# Reading a minibinder's interface with a plant thioredoxin domain protein

Target, a thioredoxin domain-containing protein from Magnoliopsida: MAIRISPPTITSSFYHLSSISPFQSPHSLSHPSISSPTTTTTTTVRSLNLHQSRKNPTALVPKASSTAEFSPEIADVLGDVNIFTASGDSVAFNQLWDQSEGIAVVALLRHFGCPCCWELASTLKESLARFESAGVKLIAIGIGEPKKAQILAERLPFPLESLYADPERKAYNLLGLYYGFGRTFFNPASAKVLSKSRFEALKKAVKNYTIEATPDDRGSVLQQGGMFVFKGKELLYAWKDEGTGDHAPLDDIINICCKVPVA

Starting design, a 75-residue minibinder: MEKTKRKYEEMMKELDEWLKFFDENGIPVDPPDGDYPPEYEPIYAEFEEFLNELFGTFLKYVFEKEEEKERRKKQ

Backbone model:
Amino acid sequence: MAIRISPPTITSSFYHLSSISPFQSPHSLSHPSISSPTTTTTTTVRSLNLHQSRKNPTALVPKASSTAEFSPEIADVLGDVNIFTASGDSVAFNQLWDQSEGIAVVALLRHFGCPCCWELASTLKESLARFESAGVKLIAIGIGEPKKAQILAERLPFPLESLYADPERKAYNLLGLYYGFGRTFFNPASAKVLSKSRFEALKKAVKNYTIEATPDDRGSVLQQGGMFVFKGKELLYAWKDEGTGDHAPLDDIINICCKVPVA
Amino acid sequence: MEKTKRKYEEMMKELDEWLKFFDENGIPVDPPDGDYPPEYEPIYAEFEEFLNELFGTFLKYVFEKEEEKERRKKQ
């Protein structure tokens, strides 16, 4: 027997093309519910409280990166993990960059069928010349089979040599990236996607988008991504996405990897 | 394009059916982080896949309307 709650009621008034995403407004309207922490006759303020613990501030609180939660041996733990090139070859993580001195930007996308991941990939592609001139290795990883990575690479387009697939989410699990529902488009961190600058970037990136890039394993779509910067085995930067589209600020990545190394 | 608009409108109707399904079955649409029974994961994964497609379709529809508007301004 399913437990009944009174969900939000969605109306067609959310469908205005230029101002309102279908994902932002519908879930701030809810019905009374006995079995849900939702107070049931919900205002937008109440919905925000229920989507986030009462300890969490509103969606506009800046997120800080932190490497302190990671073991100093994290690069060694990752090193033996095998993922796939976009061509389907198995490779170990320790083969992806020079483990003694090399600088690597390890971008963990969500799955290859996520529009926000196409935006991130497009943004990373636009910075490739800066990475290359600084001697920085870009390693973009996505969830799905290698054939799904190829769809993204062909259509966006994106360089195959910088793109990898982790269909079993091995790297994601070891890095402690969030898995589950509740941090998707209804999360305040995902509200960043609706900013004017992000909207224009999304517009460009999804021109050739296809849902066919979605992984065959449906459960994989619940995985959130992150962004990490290594110098040799030292972790210099760590960002765990707190919601779909909550990407690390690229300027922070560039400042760490490509301008002046932080000792 | 009329094809993208029609698909978007159909998906918005399907979203209404999803929300009704959640209500009728007592499944929260906005659960706290990870605080839900594991048996809901397949349902949430299907909904997430739908939401990703809906979002992509919405963006495509908006961009096609903006391109049409700009093409008319350049005539």

The binder's second helix lies across a mixed surface. Target Phe181, Pro115, Phe185, Phe199, Leu202 and Val206 offer nonpolar contacts, while target Arg110, Arg218 and Lys203 offer positive charge. The binder loop preceding that helix meets target Tyr178, Phe181 and Arg183.

All structures here are computed, and every statement about binding is a prediction from a modelled interface, not a measurement. Each variant is built on and compared with the parent, the best design so far.

## The nonpolar face of helix 2

Q: How does F55L/F63D compare with the starting design?

A: It is predicted to bind much more weakly and is dropped. In the parent, binder Phe55 rests against target Pro115, Phe185 and Leu202, and binder Phe63 against Phe199, Leu202 and Lys203. The variant cannot be placed reliably, so its contacts are unknown. Shrinking one nonpolar side chain and charging another may undermine this face, but the two effects cannot be separated.

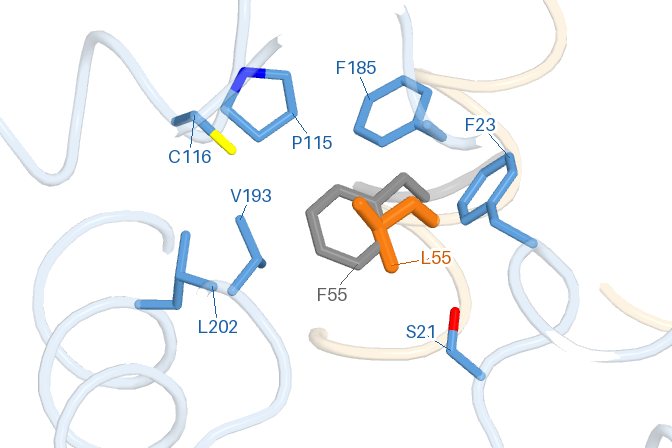
F55L overlaid on the parent's pose, with the old side chain gray, the new one orange, and target residues including Pro115, Phe185 and Leu202 blue. Each close-up shows one of several predicted models, with close polar atoms joined by dashes; the text goes by what most predictions agree on, which may be fewer bonds.

Q: What follows from L51F, in the middle of helix 2?

A: Predicted binding is about the same, and the parent stays. Binder Leu51 touches target Phe185 and Phe186, whereas phenylalanine keeps only Phe185. The binder shifts and its Val29 picks up Phe186, which may offset the loss.

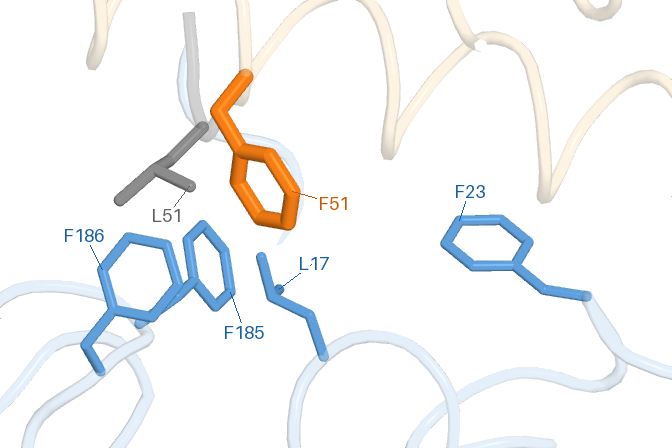
L51F beside target Phe185 and Phe186.

Q: What does F63L do, farther along the helix?

A: This variant is predicted to bind more tightly and becomes the parent. Binder Leu63 trades the ring's contacts with target Phe199, Leu202 and Lys203 for one with Lys207. In the adjusted pose, binder Lys60 reaches target Val206 and hydrogen-bonds to the backbone of Tyr209. A smaller side chain that is still nonpolar may let the helix settle more favorably.

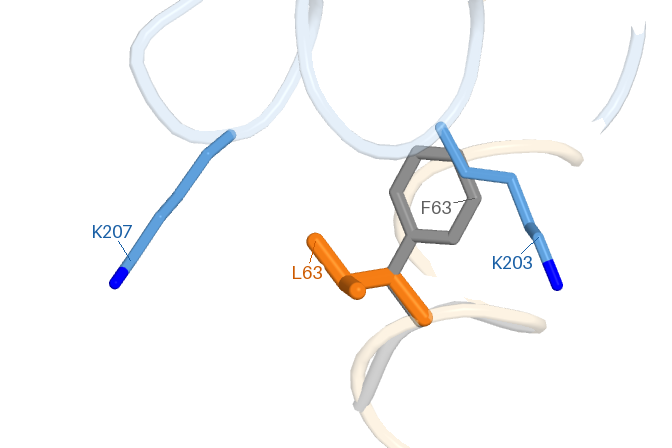
F63L near target Lys203 and Lys207, with the old binder overlaid on the new pose.

## The loop and the far end of helix 2

Q: How does the loop respond to D30M?

A: Predicted binding hardly changes, so Asp30 stays. In the current parent, this binder residue lies against target Phe186, and methionine does likewise. Elsewhere, binder Trp18 gains target Pro7 while binder Asp33 loses its salt bridge to Arg183, changes that may cancel.

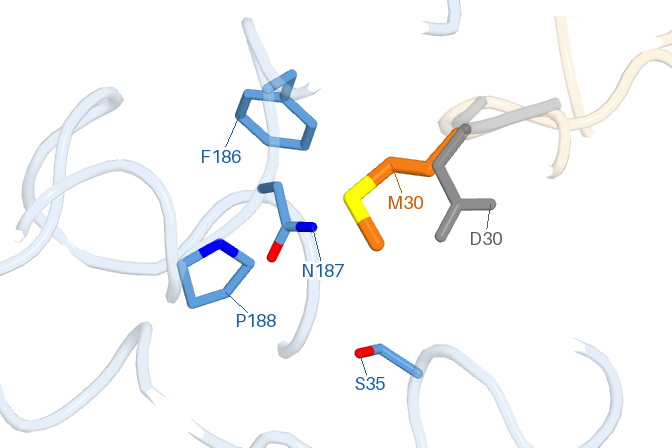
D30M with target Phe186, Asn187 and Pro188.

Q: What happens when E66D shortens an acidic side chain on helix 2?

A: The design is predicted to bind more tightly, and E66D joins F63L in the parent. Either acid forms a salt bridge with target Lys203 while sitting near the like charge of Glu200, so the local contacts do not explain the gain. It may come from the shifted pose, in which binder Asp33 nestles against target Arg183 and binder Glu41 hydrogen-bonds to Tyr179.

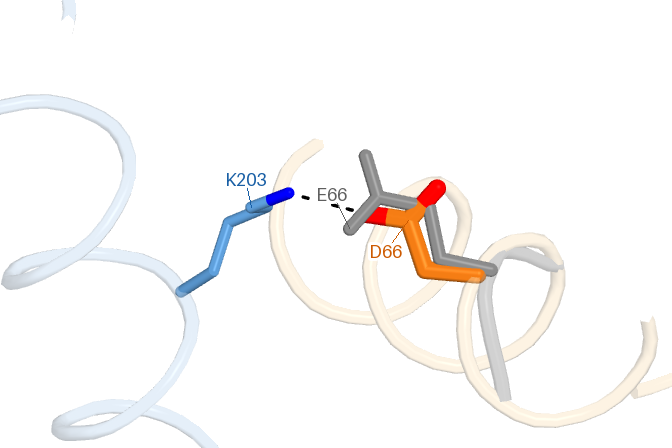
E66D beside target Lys203.

## Helix 2 along the target's Leu202 and Lys203

Q: What is the effect of adding a hydroxyl group with F55Y?

A: The variant is predicted to bind more weakly, and the binder keeps Phe55. Both rings touch target Pro115, Phe185 and Leu202, but tyrosine exchanges Phe23 and Val193 for Pro22. These neighbors are nonpolar, and the hydroxyl gains no hydrogen bond to the target, so the cost of shielding it from water probably goes unrepaid.

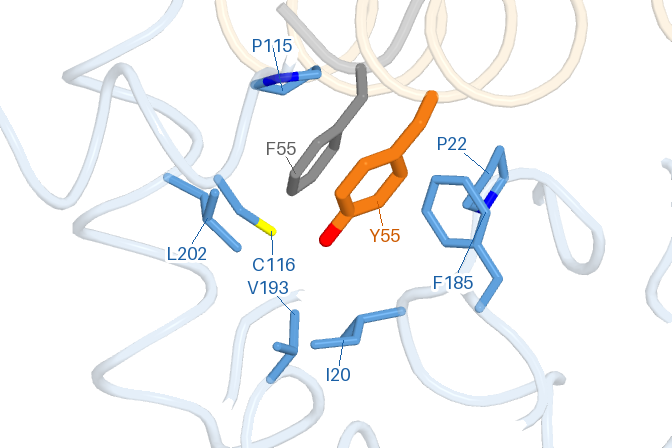
F55Y among target Pro22, Pro115, Phe185, Val193 and Leu202.

Q: How does M11L/V62Q, with one swap in each of the two helices, fare?

A: It is predicted to bind more tightly, and both swaps are carried forward. Binder position 11 has no lasting target contact before or after, and position 62 leans on target Lys203 in both forms. Binder Phe55 even loses target Val193, so the contacts offer no clear explanation. Glutamine may suit a charged neighbor better, or leucine may steady the binder's fold, but neither swap is tested alone.

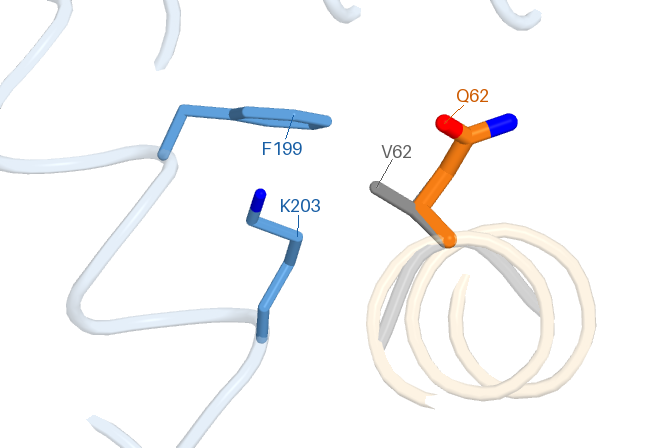
V62Q with target Phe199 and Lys203.

Q: What comes of placing an acid near the target's lysines with L63E?

A: The result is predicted to bind much more weakly, so Leu63 remains. That binder leucine touches target Lys203 and Lys207, while glutamate retains only Lys203 and forms no salt bridge. Binder Lys60 also loses its hydrogen bond to the target's Tyr209 backbone. Lysine has a long hydrocarbon stem, and position 63 may do better covering those stems than offering an opposite charge.

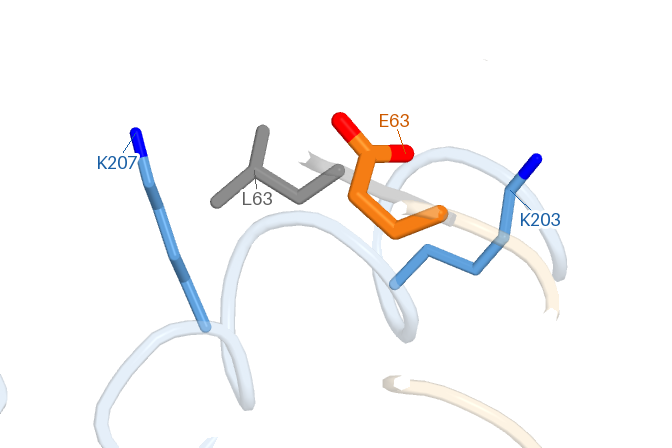
L63E beside target Lys203 and Lys207.

## Around the target's Phe181 and Phe186

Q: How does F47L, early in helix 2, affect the design?

A: It is predicted to bind about as tightly as the parent and is not kept. Leucine touches target Phe181 just as phenylalanine does, suggesting that a ring is optional here. Binder Glu41 and Glu46 lose contact with target Leu222 and Arg218 respectively, while binder Lys60 gains packing against Tyr209.

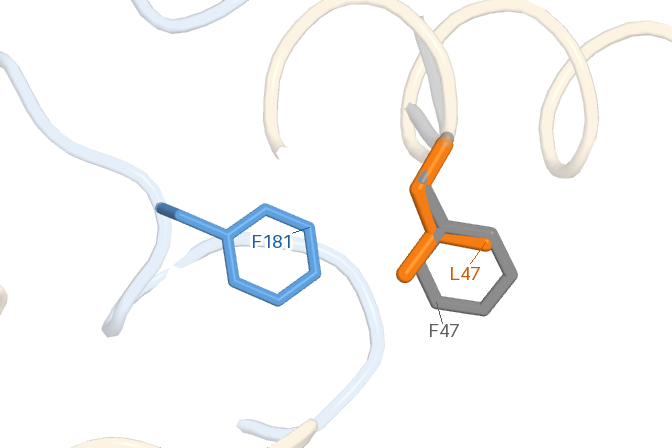
F47L next to target Phe181.

Q: What about a branched nonpolar residue in the loop, D30L?

A: Predicted binding stays level, and the parent is unchanged. Leucine preserves the contact with target Phe186, while binder Asp33 loses its salt bridge to Arg183, as it does with D30M. Neither nonpolar replacement brings a net benefit, despite the aromatic neighbor.

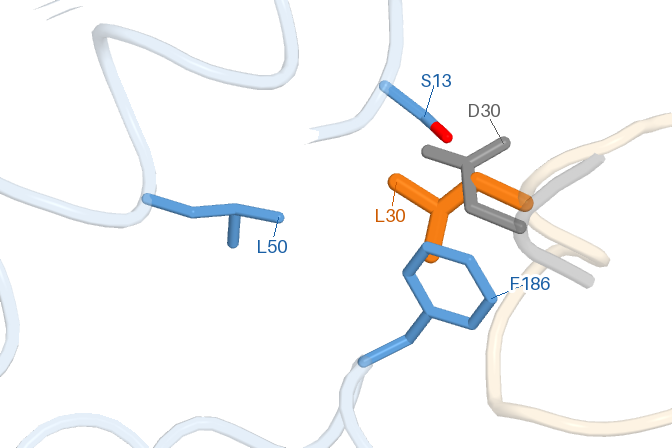
D30L with target Ser13, Leu50 and Phe186.

## Around the target's Pro115 and Tyr209

Q: What do two new rings on helix 2, N52H/K60Y, bring?

A: This variant is predicted to bind far more weakly and is set aside. Binder Asn52 hydrogen-bonds to target His111 and touches Pro115. Histidine keeps both, adding a hydrogen bond to Arg110 and packing against His111, Cys114 and Phe185. Binder Tyr60, however, gives up lysine's hydrogen bond to the target's Tyr209 backbone and lies against Lys207. That loss may outweigh the added contacts, though histidine could also be a poor fit.

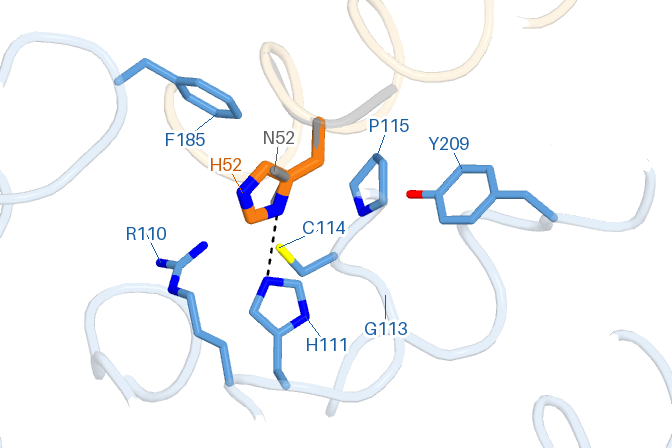
N52H among target Arg110, His111, Cys114, Pro115 and Phe185.

Q: How does L54F/K60E compare with the parent?

A: It too is predicted to bind much more weakly and is dropped. Binder Phe54 reaches target Pro22, where leucine has no consistent partner. Binder Glu60 only grazes target Val206 and cannot donate lysine's hydrogen bond to Tyr209, and binder Leu63 loses Lys203. Both variants that replace Lys60 fare badly, which points to its importance, although each includes a second swap.

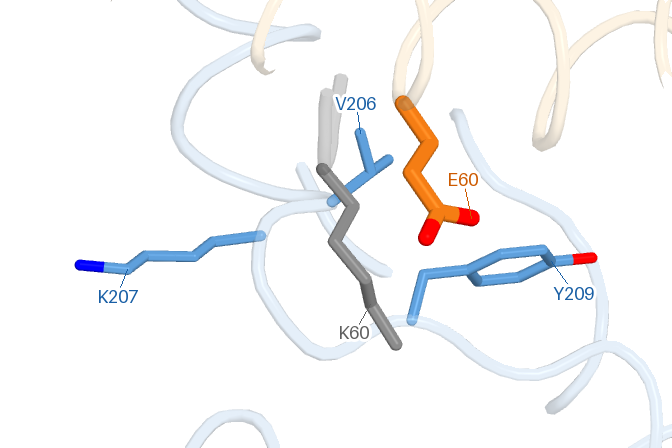
K60E near target Val206, Lys207 and Tyr209.

Q: What results from P32E/G56A, which alters both the loop and helix 2?

A: Predicted binding is essentially unchanged, and neither swap is kept. Binder Glu32 touches target Arg54, whereas proline has no stable contact. Binder Ala56 sits against target Tyr209, where glycine only brushes Pro115, Val206 and Tyr209. These gains may be balanced by binder Glu48 losing target Phe181 and binder Glu49 losing its salt bridge to Arg218.

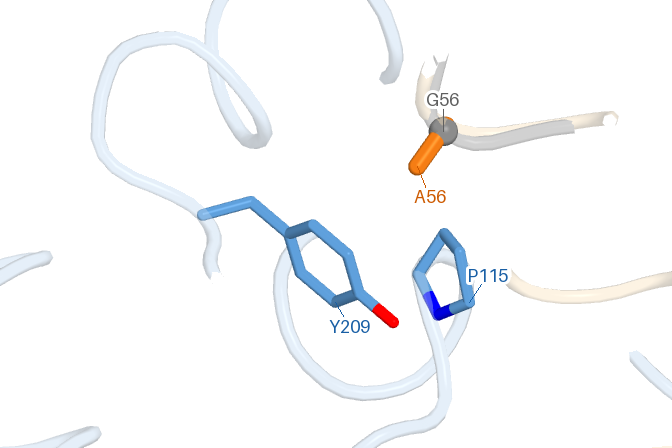
G56A with target Pro115 and Tyr209.

## The start of helix 2 and the adjoining loop

Q: What does reversing a charge with E41R do?

A: The design is predicted to bind more weakly, so the binder keeps Glu41. Glutamate lies against target Tyr179 and Leu222, while arginine merely skims Leu222. Binder Glu46 also loses target Arg218. A longer, positive side chain may be less welcome on a surface that already carries arginines.

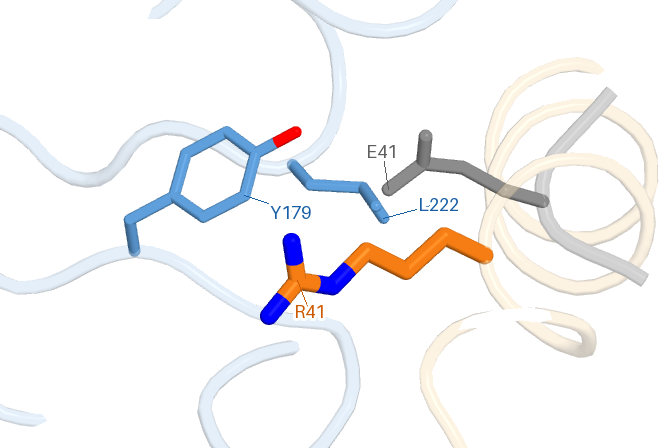
E41R beside target Tyr179 and Leu222.

Q: How does the loop swap P32Q fare?

A: It is predicted to bind about as well as the parent, which stays. Glutamine makes only glancing contact with target Ser33, where proline has no regular partner. Binder Leu15 and Trp18 reach target Phe14 and Pro7 respectively, without evident benefit. Position 32 appears tolerant.

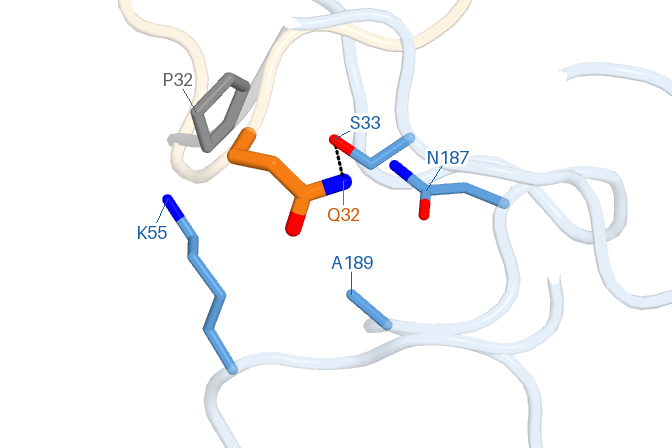
P32Q near target Ser33, Lys55, Asn187 and Ala189.

## The interface as a whole

The best design carries M11L/V62Q/F63L/E66D and is predicted to bind much more tightly than the start, with a confidently modelled interface.

Final sequence: MEKTKRKYEELMKELDEWLKFFDENGIPVDPPDGDYPPEYEPIYAEFEEFLNELFGTFLKYQLEKDEEKERRKKQ

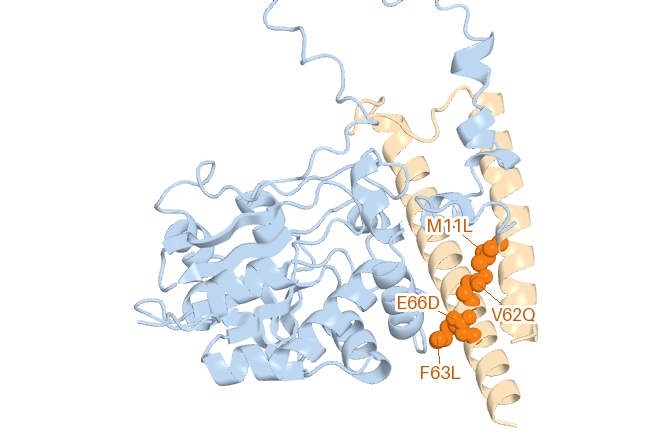
The final complex, with the target pale blue, the binder pale orange, and the side chains of M11L/V62Q/F63L/E66D as orange spheres.

The predictions favor a nonpolar stripe along binder helix 2: phenylalanine at 55 against target Pro115 and Leu202, and leucine at 63 against Lys203 and Lys207. Binder Leu59, never varied, lies between them. A second cluster, including binder Pro31, Tyr36, Tyr44 and Phe47, surrounds target Phe181. Leucine and phenylalanine serve about equally at binder positions 47 and 51.

Around these patches, the favored binder has lysine at 60 to hydrogen-bond with the target's Tyr209 backbone, a short acid at 66 for Lys203, and glutamate at 41. Leu11 and Gln62 are supported only as a pair. Binder Asp33, Glu48 and Glu49 form modelled salt bridges with target arginines, and binder Asn52 hydrogen-bonds to His111, though no variant isolates their contributions.

The predictions argue against a hydroxyl on the ring at 55, an acid at 63, arginine at 41 and, less directly, replacing Lys60. The swaps at loop positions 30 and 32 offer little, and extra contacts are no assurance of tighter predicted binding when existing ones are lost in exchange.